Side-chain changes in a minibinder for a fibrillarin-like methyltransferase

The target is the fibrillarin-like rRNA/tRNA 2'-O-methyltransferase of Methanopyrus kandleri.

Target sequence: MVEIEIEPHEEFEGVYWAIFEDGRKKPATENLVPGHQVYGERLVEYDGKEYRVWEPRRSKLAAMIMNGMEYFPFEEGSKVLYLGAAAGTTPSHVSDIIKESGVEYCVEFASRMMQELIPVCEKRPNMIPILGDATKPHGYAPLVEQVDVIYQDIAQPKQAEVVADNAEAFLRPGGYVIVAIKARSIDVTKEPEEVFEDEERKLEERGFEVLEVIDLEPYERDHVGIVAEYHG

Starting binder: DEEFFDKLSEVMSEFVAELYKNLGENLEKLYENAKKNIEELGKKGDKELAEILLKILERIYKLRKGFPKEFLEYIKELAEAEEKQ

Predicted structure:
């Protein structure tokens, strides 16, 4: 009598499917800190391990996975720069995936959000909180090493420029970025598709190869996730 | 307490500023100074938050010790080029 079953994701290391009795499925990650919740997510015991159900309505990365994401650059041991960590919802699932051998540098500008993030990082040794402004990477550069992946989810109009400046400082050649883009945060006078195309072009001008663009509907309106490889 | 958090944030900001100036020269001394300042603030305020930040500071210190010198030199050169613009 199993209420929820857990199966490994077909391609993505450290990602699982939580399969409900009605056939619905959501992503899940194996809990790095058994017994602890970050945002009230459902904890599932399965085959001797504890998993955290990864809510696509609370995490844009989970929404990307639900919507057919093909390029998932995180794996055990990855070094990650996370721009816009907020209270740690998505970062904590990345923490589960990269495990204790990885490290995740979590940049957050808002001190109120940082106060919520710090207890999450205390429990999770691979999460390093950094109170900083992602538009000014020189402000936290002494604390960040060369990374494999940059994830960006910030409320800034200069999305491509910010992630590119951070990549120039920290991202290894051949590394990846994932950028969550809200069209209305960039230019409300343009159609969302035009905004997304402009951001893709800006990334390509800065040494990235765009690998996919993932619409986040129905989880987010006028949002895409862009996955790109950095060539230097 | 927001005021107490601000004071702790100032200690961390100074630590980062000194790391930037020195590129890891005297890293252990800078770490011990930041640790002492957080400990003293914890005695006067939110002891639990101070203890959490001490754990985090120690993780930062251990990670930073392992950064390649060439990477640190690159970061310094990049920051200097940006200042000239």

However plausible, the structures and outcomes described here are computed, not measured.

Trial 1. The starting binder receives Ile52Leu, Ile56Val and Leu63Trp, in helix 3, where the original residues touch target Glu122, Pro129 and Ile128, respectively. In short, the prediction is far worse. No reliable complex emerges. Tryptophan may be too bulky here, though either other mutation could contribute.

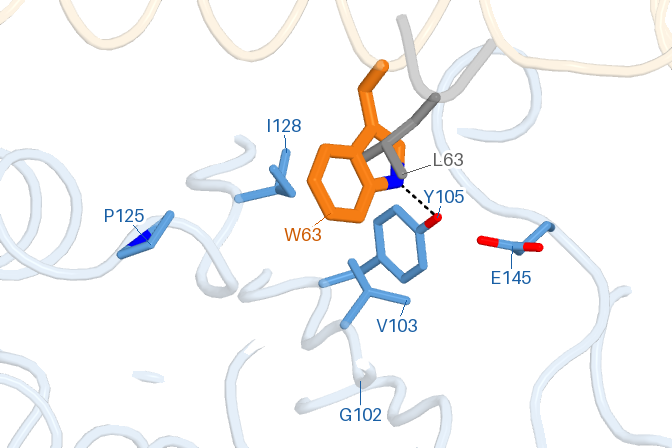
Leu63Trp near target Tyr105, Pro125 and Ile128, with the old side chain gray, the new one orange and target residues blue. Throughout, dashed lines are the polar contacts of just the one model drawn; the description keeps to bonds found in a majority of the models.

Trial 2. Ser9Lys replaces a serine that grazes target Leu131, and Phe71Val a ring lying against target Glu145, Gln146 and Phe170. Checked computationally, the pair looks like a large downgrade. The binder cannot be placed with confidence, perhaps because valine is too short or lysine brings charge to a nonpolar patch.

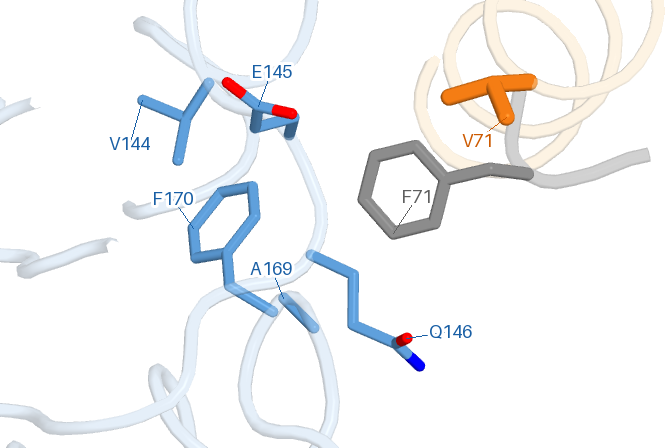
Phe71Val near target Glu145, Gln146 and Phe170.

Trial 3. Tyr20Ala removes a ring resting on target Pro142, Leu72Ile alters a residue without steady target contact, and Glu82Phe one that brushes target His138. With these mutations, the complex is expected to form far less readily. Its arrangement is uncertain, and lost tyrosine packing is one plausible cause.

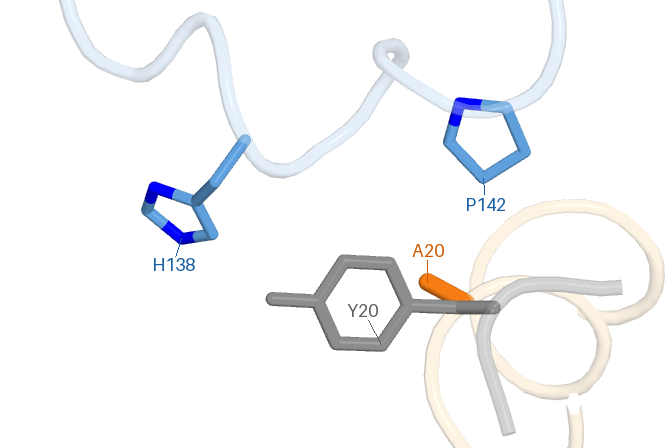
Tyr20Ala beside target His138 and Pro142.

Trial 4. Val16Met, Phe67Asn and Phe71Gln change residues that together cover target Pro142 through Gln146, plus Phe170. The variant is predicted to be far less able to bind. No dependable contacts remain to examine, but exchanging two rings for amides probably sacrifices nonpolar packing.

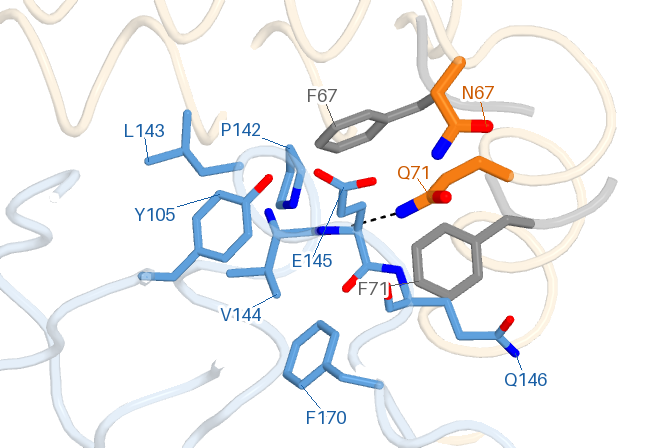
Phe71Gln and Phe67Asn near target Leu143, Val144, Glu145 and Phe170.

Trial 5. Ser9Leu changes the serine beside target Leu131, Glu58Lys a residue off the interface, and Ile60Thr one touching target Ile128. Carrying these, the binder is predicted to bind about like the best design so far, still the start, and they are not kept. Leu9 reaches target Ser111, Met114 and Leu131, while Thr60 shifts to target Leu143. A gain and a loss may cancel.

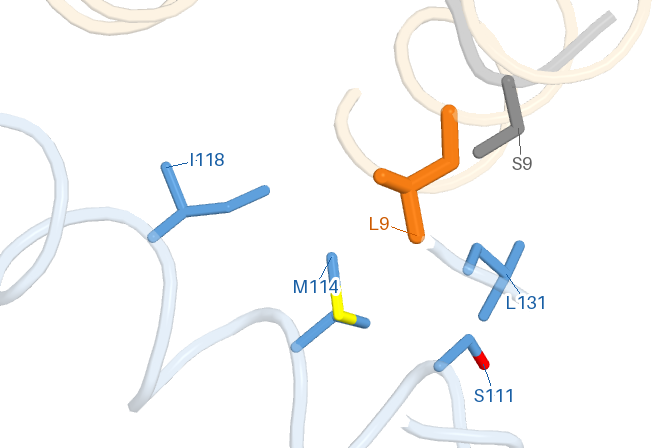
Ser9Leu among target Ser111, Met114 and Leu131.

Trial 6. Phe5Tyr adds a hydroxyl to a ring nestled against target Ser111, Met114, Gln115 and Ile118, while Ile52Arg replaces a contact with target Glu122. The computed verdict is much worse. No convincing arrangement is found. The hydroxyl may be costly to bury, or arginine may fit poorly despite the nearby negative charge.

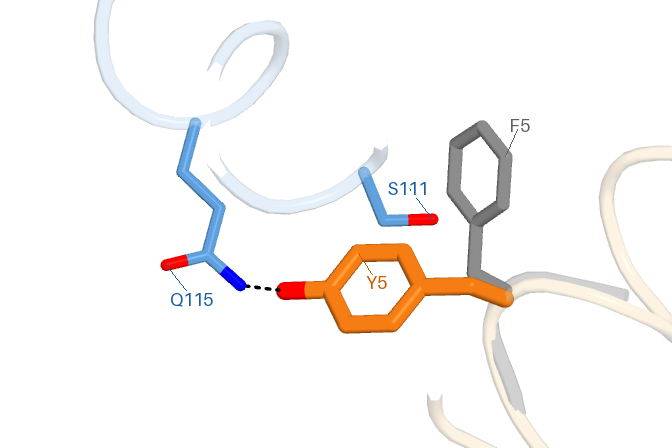
Phe5Tyr near target Ser111 and Gln115, with the old binder overlaid on the new pose.

Trial 7. Arg59Lys replaces an arginine that hydrogen-bonds to the backbone of target Cys121 and Glu122, and Phe67Asp a ring covering target Leu143, Val144 and Glu145. In silico, this looks like a severe downgrade. The binder's position is unresolved. Lysine may not reproduce arginine's bonds, and aspartate could repel target Glu145.

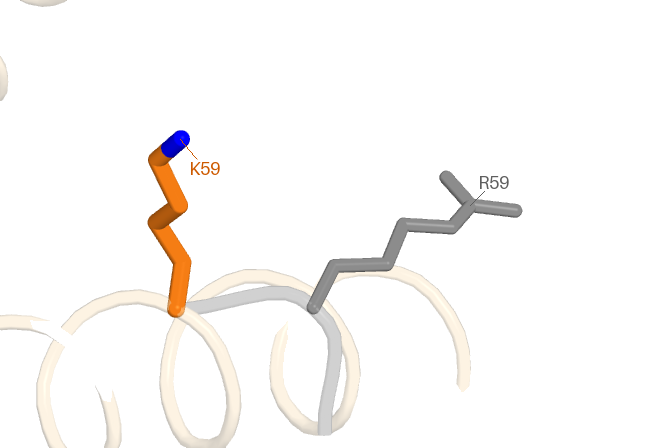
Arg59Lys with the old binder overlaid on the new pose and no target residue near enough to draw.

Trial 8. Leu63Pro and Leu78Ile alter leucines that meet target Ile128 and target Glu168 and Ala169, respectively. After these mutations, the complex is predicted to form much less readily. No trustworthy interface results. Proline, which lacks a backbone amide hydrogen, may distort helix 3.

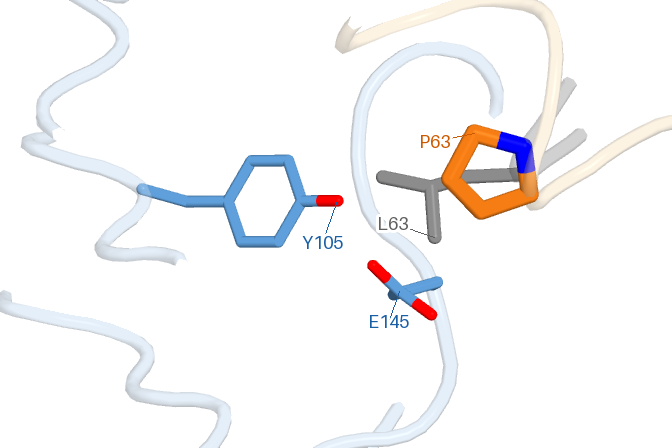
Leu63Pro near target Tyr105 and Glu145, with the old binder overlaid on the new pose.

Trial 9. Glu39Met, off the interface, joins Arg59Lys and Phe67Asn, which replace the arginine bonded to the target backbone and the ring over target Leu143. The variant is expected to be far less able to bind. Its placement is again unreliable. Since asparagine is neutral, repulsion alone seems unlikely to explain trial 7; losing the arginine, the ring or both fits better.

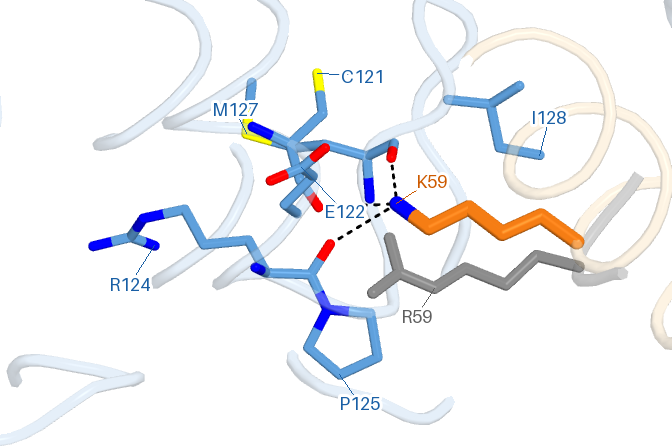
Arg59Lys near target Cys121, Glu122 and Pro125.

Trial 10. Glu2Lys changes a residue with no lasting target contact, and Phe71Arg the ring against target Glu145, Gln146 and Phe170. Carrying both, the binder is predicted to bind better than the best design so far, and both are carried forward. Arg71 still lies against target Glu145 and Phe170 and adds hydrogen bonds to the backbone of target Val144 and Ala169. Lys2 stays clear of the target, so arginine is the likelier contributor, though it is not tested alone.

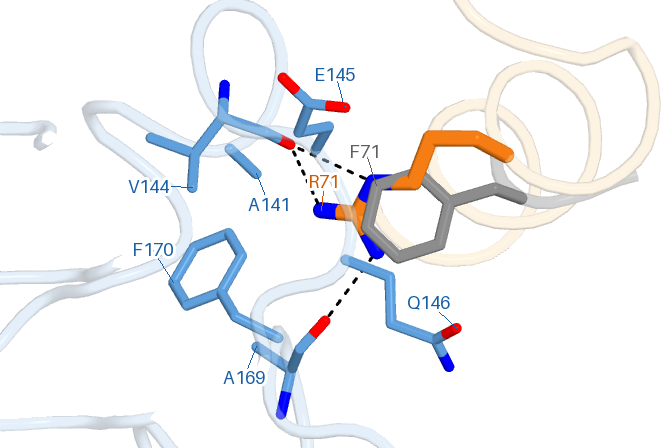
Phe71Arg among target Val144, Glu145, Ala169 and Phe170.

Trial 11. Ser9Leu and Leu78Ile replace residues that now only skim target Leu131 and Ala141, respectively, and Leu53Phe one resting on target Ile118. In a word, the prediction is better, and all three are kept. Leu9 meets target Ser111 and Met114, Phe53 stays on target Ile118, and Ile78 reaches target His138. Fuller nonpolar packing may outweigh the hydrogen bonds that binder Tyr20 and Tyr74 lose, but the credit cannot be divided.

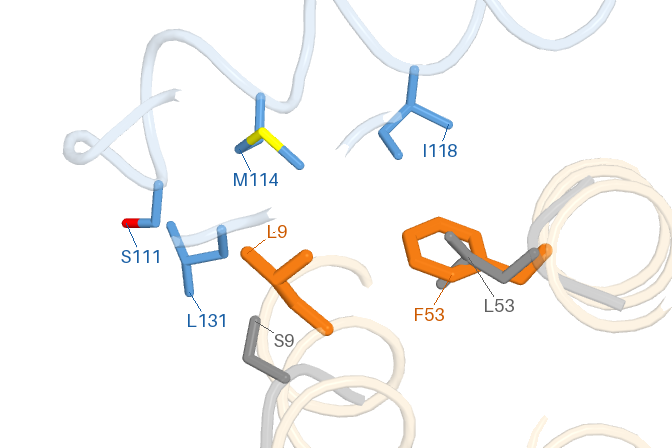
Ser9Leu and Leu53Phe near target Ser111, Met114, Ile118 and Leu131.

Trial 12. Leu9Met changes the contact with target Ser111 and Met114, Arg71Tyr the arginine bonded to target Ala169, and Ile75Leu the contact with target Ala141 and Pro142. Checked computationally, the set looks like a wash and is not kept. Met9 touches target Leu131, Leu75 retains target Ala141, and Tyr71 bonds to the backbone of target Val144. Tyrosine may substitute for arginine because it also combines reach with a hydrogen-bond donor.

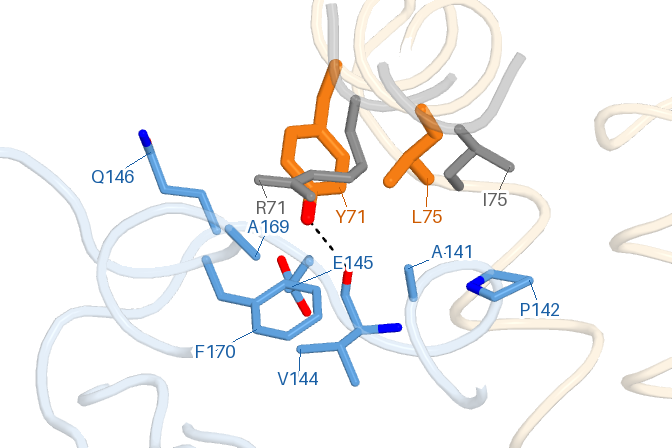
Arg71Tyr and Ile75Leu near target Ala141, Val144 and Glu145.

Trial 13. Arg59Val removes hydrogen bonds to the backbone of target Cys121, Glu122 and Arg124, and Arg64Trp replaces the arginine bonded to target Pro142. Tyr74Met changes a ring on target Ala169. With all three, the complex is expected to form far less readily. No credible interface appears, possibly because the arginines help hold helix 3 against the target.

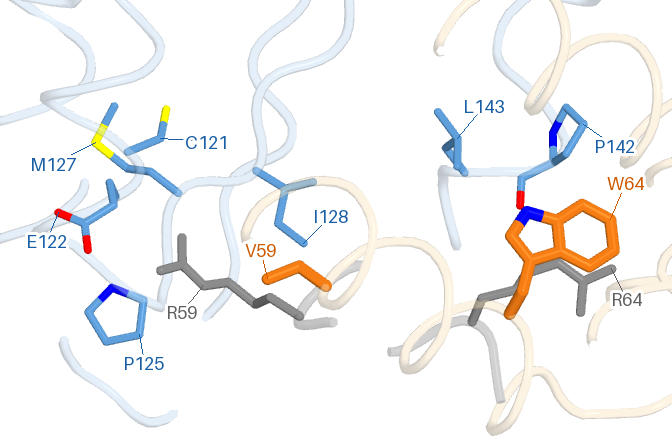
Arg59Val and Arg64Trp near target Cys121, Glu122 and Pro142.

Trial 14. Lys55His replaces the salt-bridge partner of target Glu122, while Arg59Met and Arg71Tyr replace arginines bonded to the target backbone around Cys121 and at Ala169. The variant is predicted to be much less able to bind. Its contacts cannot be assigned. Because Tyr71 is tolerated in trial 12, suspicion falls on the lost charges and hydrogen bonds at binder positions 55 and 59.

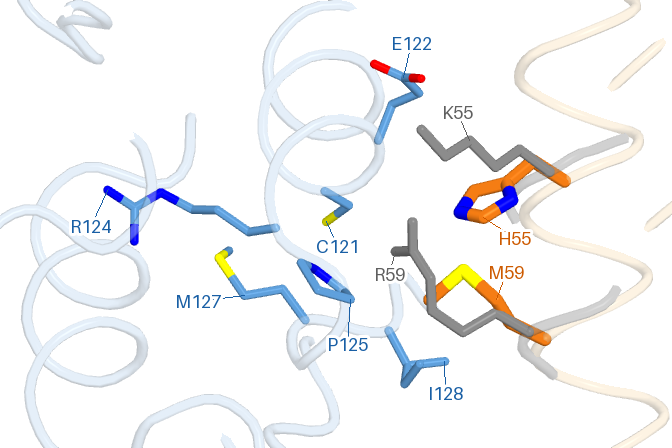
Arg59Met and Lys55His near target Cys121, Glu122 and Arg124.

Trial 15. Val16Ala shortens a side chain on target Pro142 and Leu143, Asn33Lys lies off the interface, and Tyr74Lys replaces the ring on target Ala169. Carrying these, the binder is predicted to bind better than the best design so far, and all are kept. Ala16 retains target Leu143, which binder Phe15 now also touches. Lys74 stays on target Ala169 and bonds to the backbone of target Glu168. Repacking and positive charge near an acidic residue may both help.

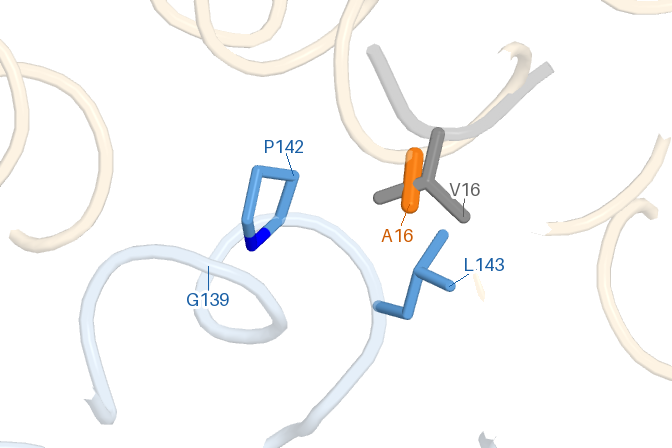
Val16Ala near target Gly139, Pro142 and Leu143.

The overall best design comes from trial 15 and is predicted to be far better than the start, with a confidently modelled interface. It carries Glu2Lys, Ser9Leu, Val16Ala, Asn33Lys, Leu53Phe, Phe71Arg, Tyr74Lys and Leu78Ile.

Final binder: DKEFFDKLLEVMSEFAAELYKNLGENLEKLYEKAKKNIEELGKKGDKELAEIFLKILERIYKLRKGFPKERLEKIKEIAEAEEKQ

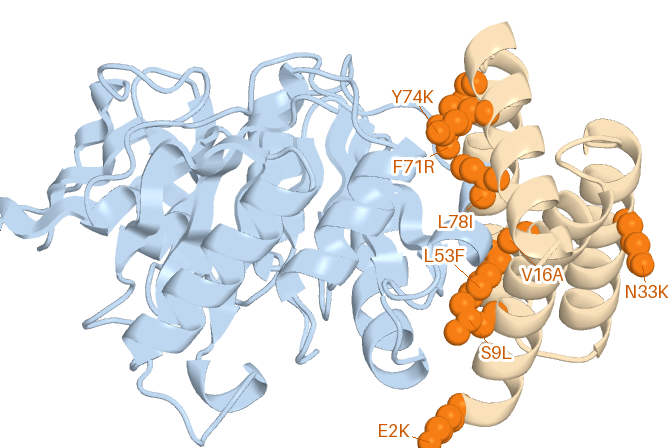
The final complex, with the target pale blue, the binder pale orange and side chains that differ from the start as orange spheres.

The predictions favor nonpolar packing on two target patches. Binder Phe5, Leu9, Phe53 and Ile56 cover the area around target Met114 and Ile118. Binder Phe15, Leu19, Tyr20, Phe67, Ile75 and Ile78 cover the stretch from target His138 to Glu145, where a small alanine suffices at binder position 16.

They also favor long, positively charged side chains that reach the target's backbone oxygens or acidic groups: Lys55 and Arg59 at target Glu122, Arg64 at target Pro142, Arg71 at target Val144 and Ala169, and Lys74 at target Glu168. Tyrosine also appears acceptable at binder position 71.

They disfavor variants that replace binder Arg59, make position 67 small and polar, shrink position 20 or 71, or put proline or tryptophan at 63. Since every trial combines mutations, each of these single-position preferences remains an inference.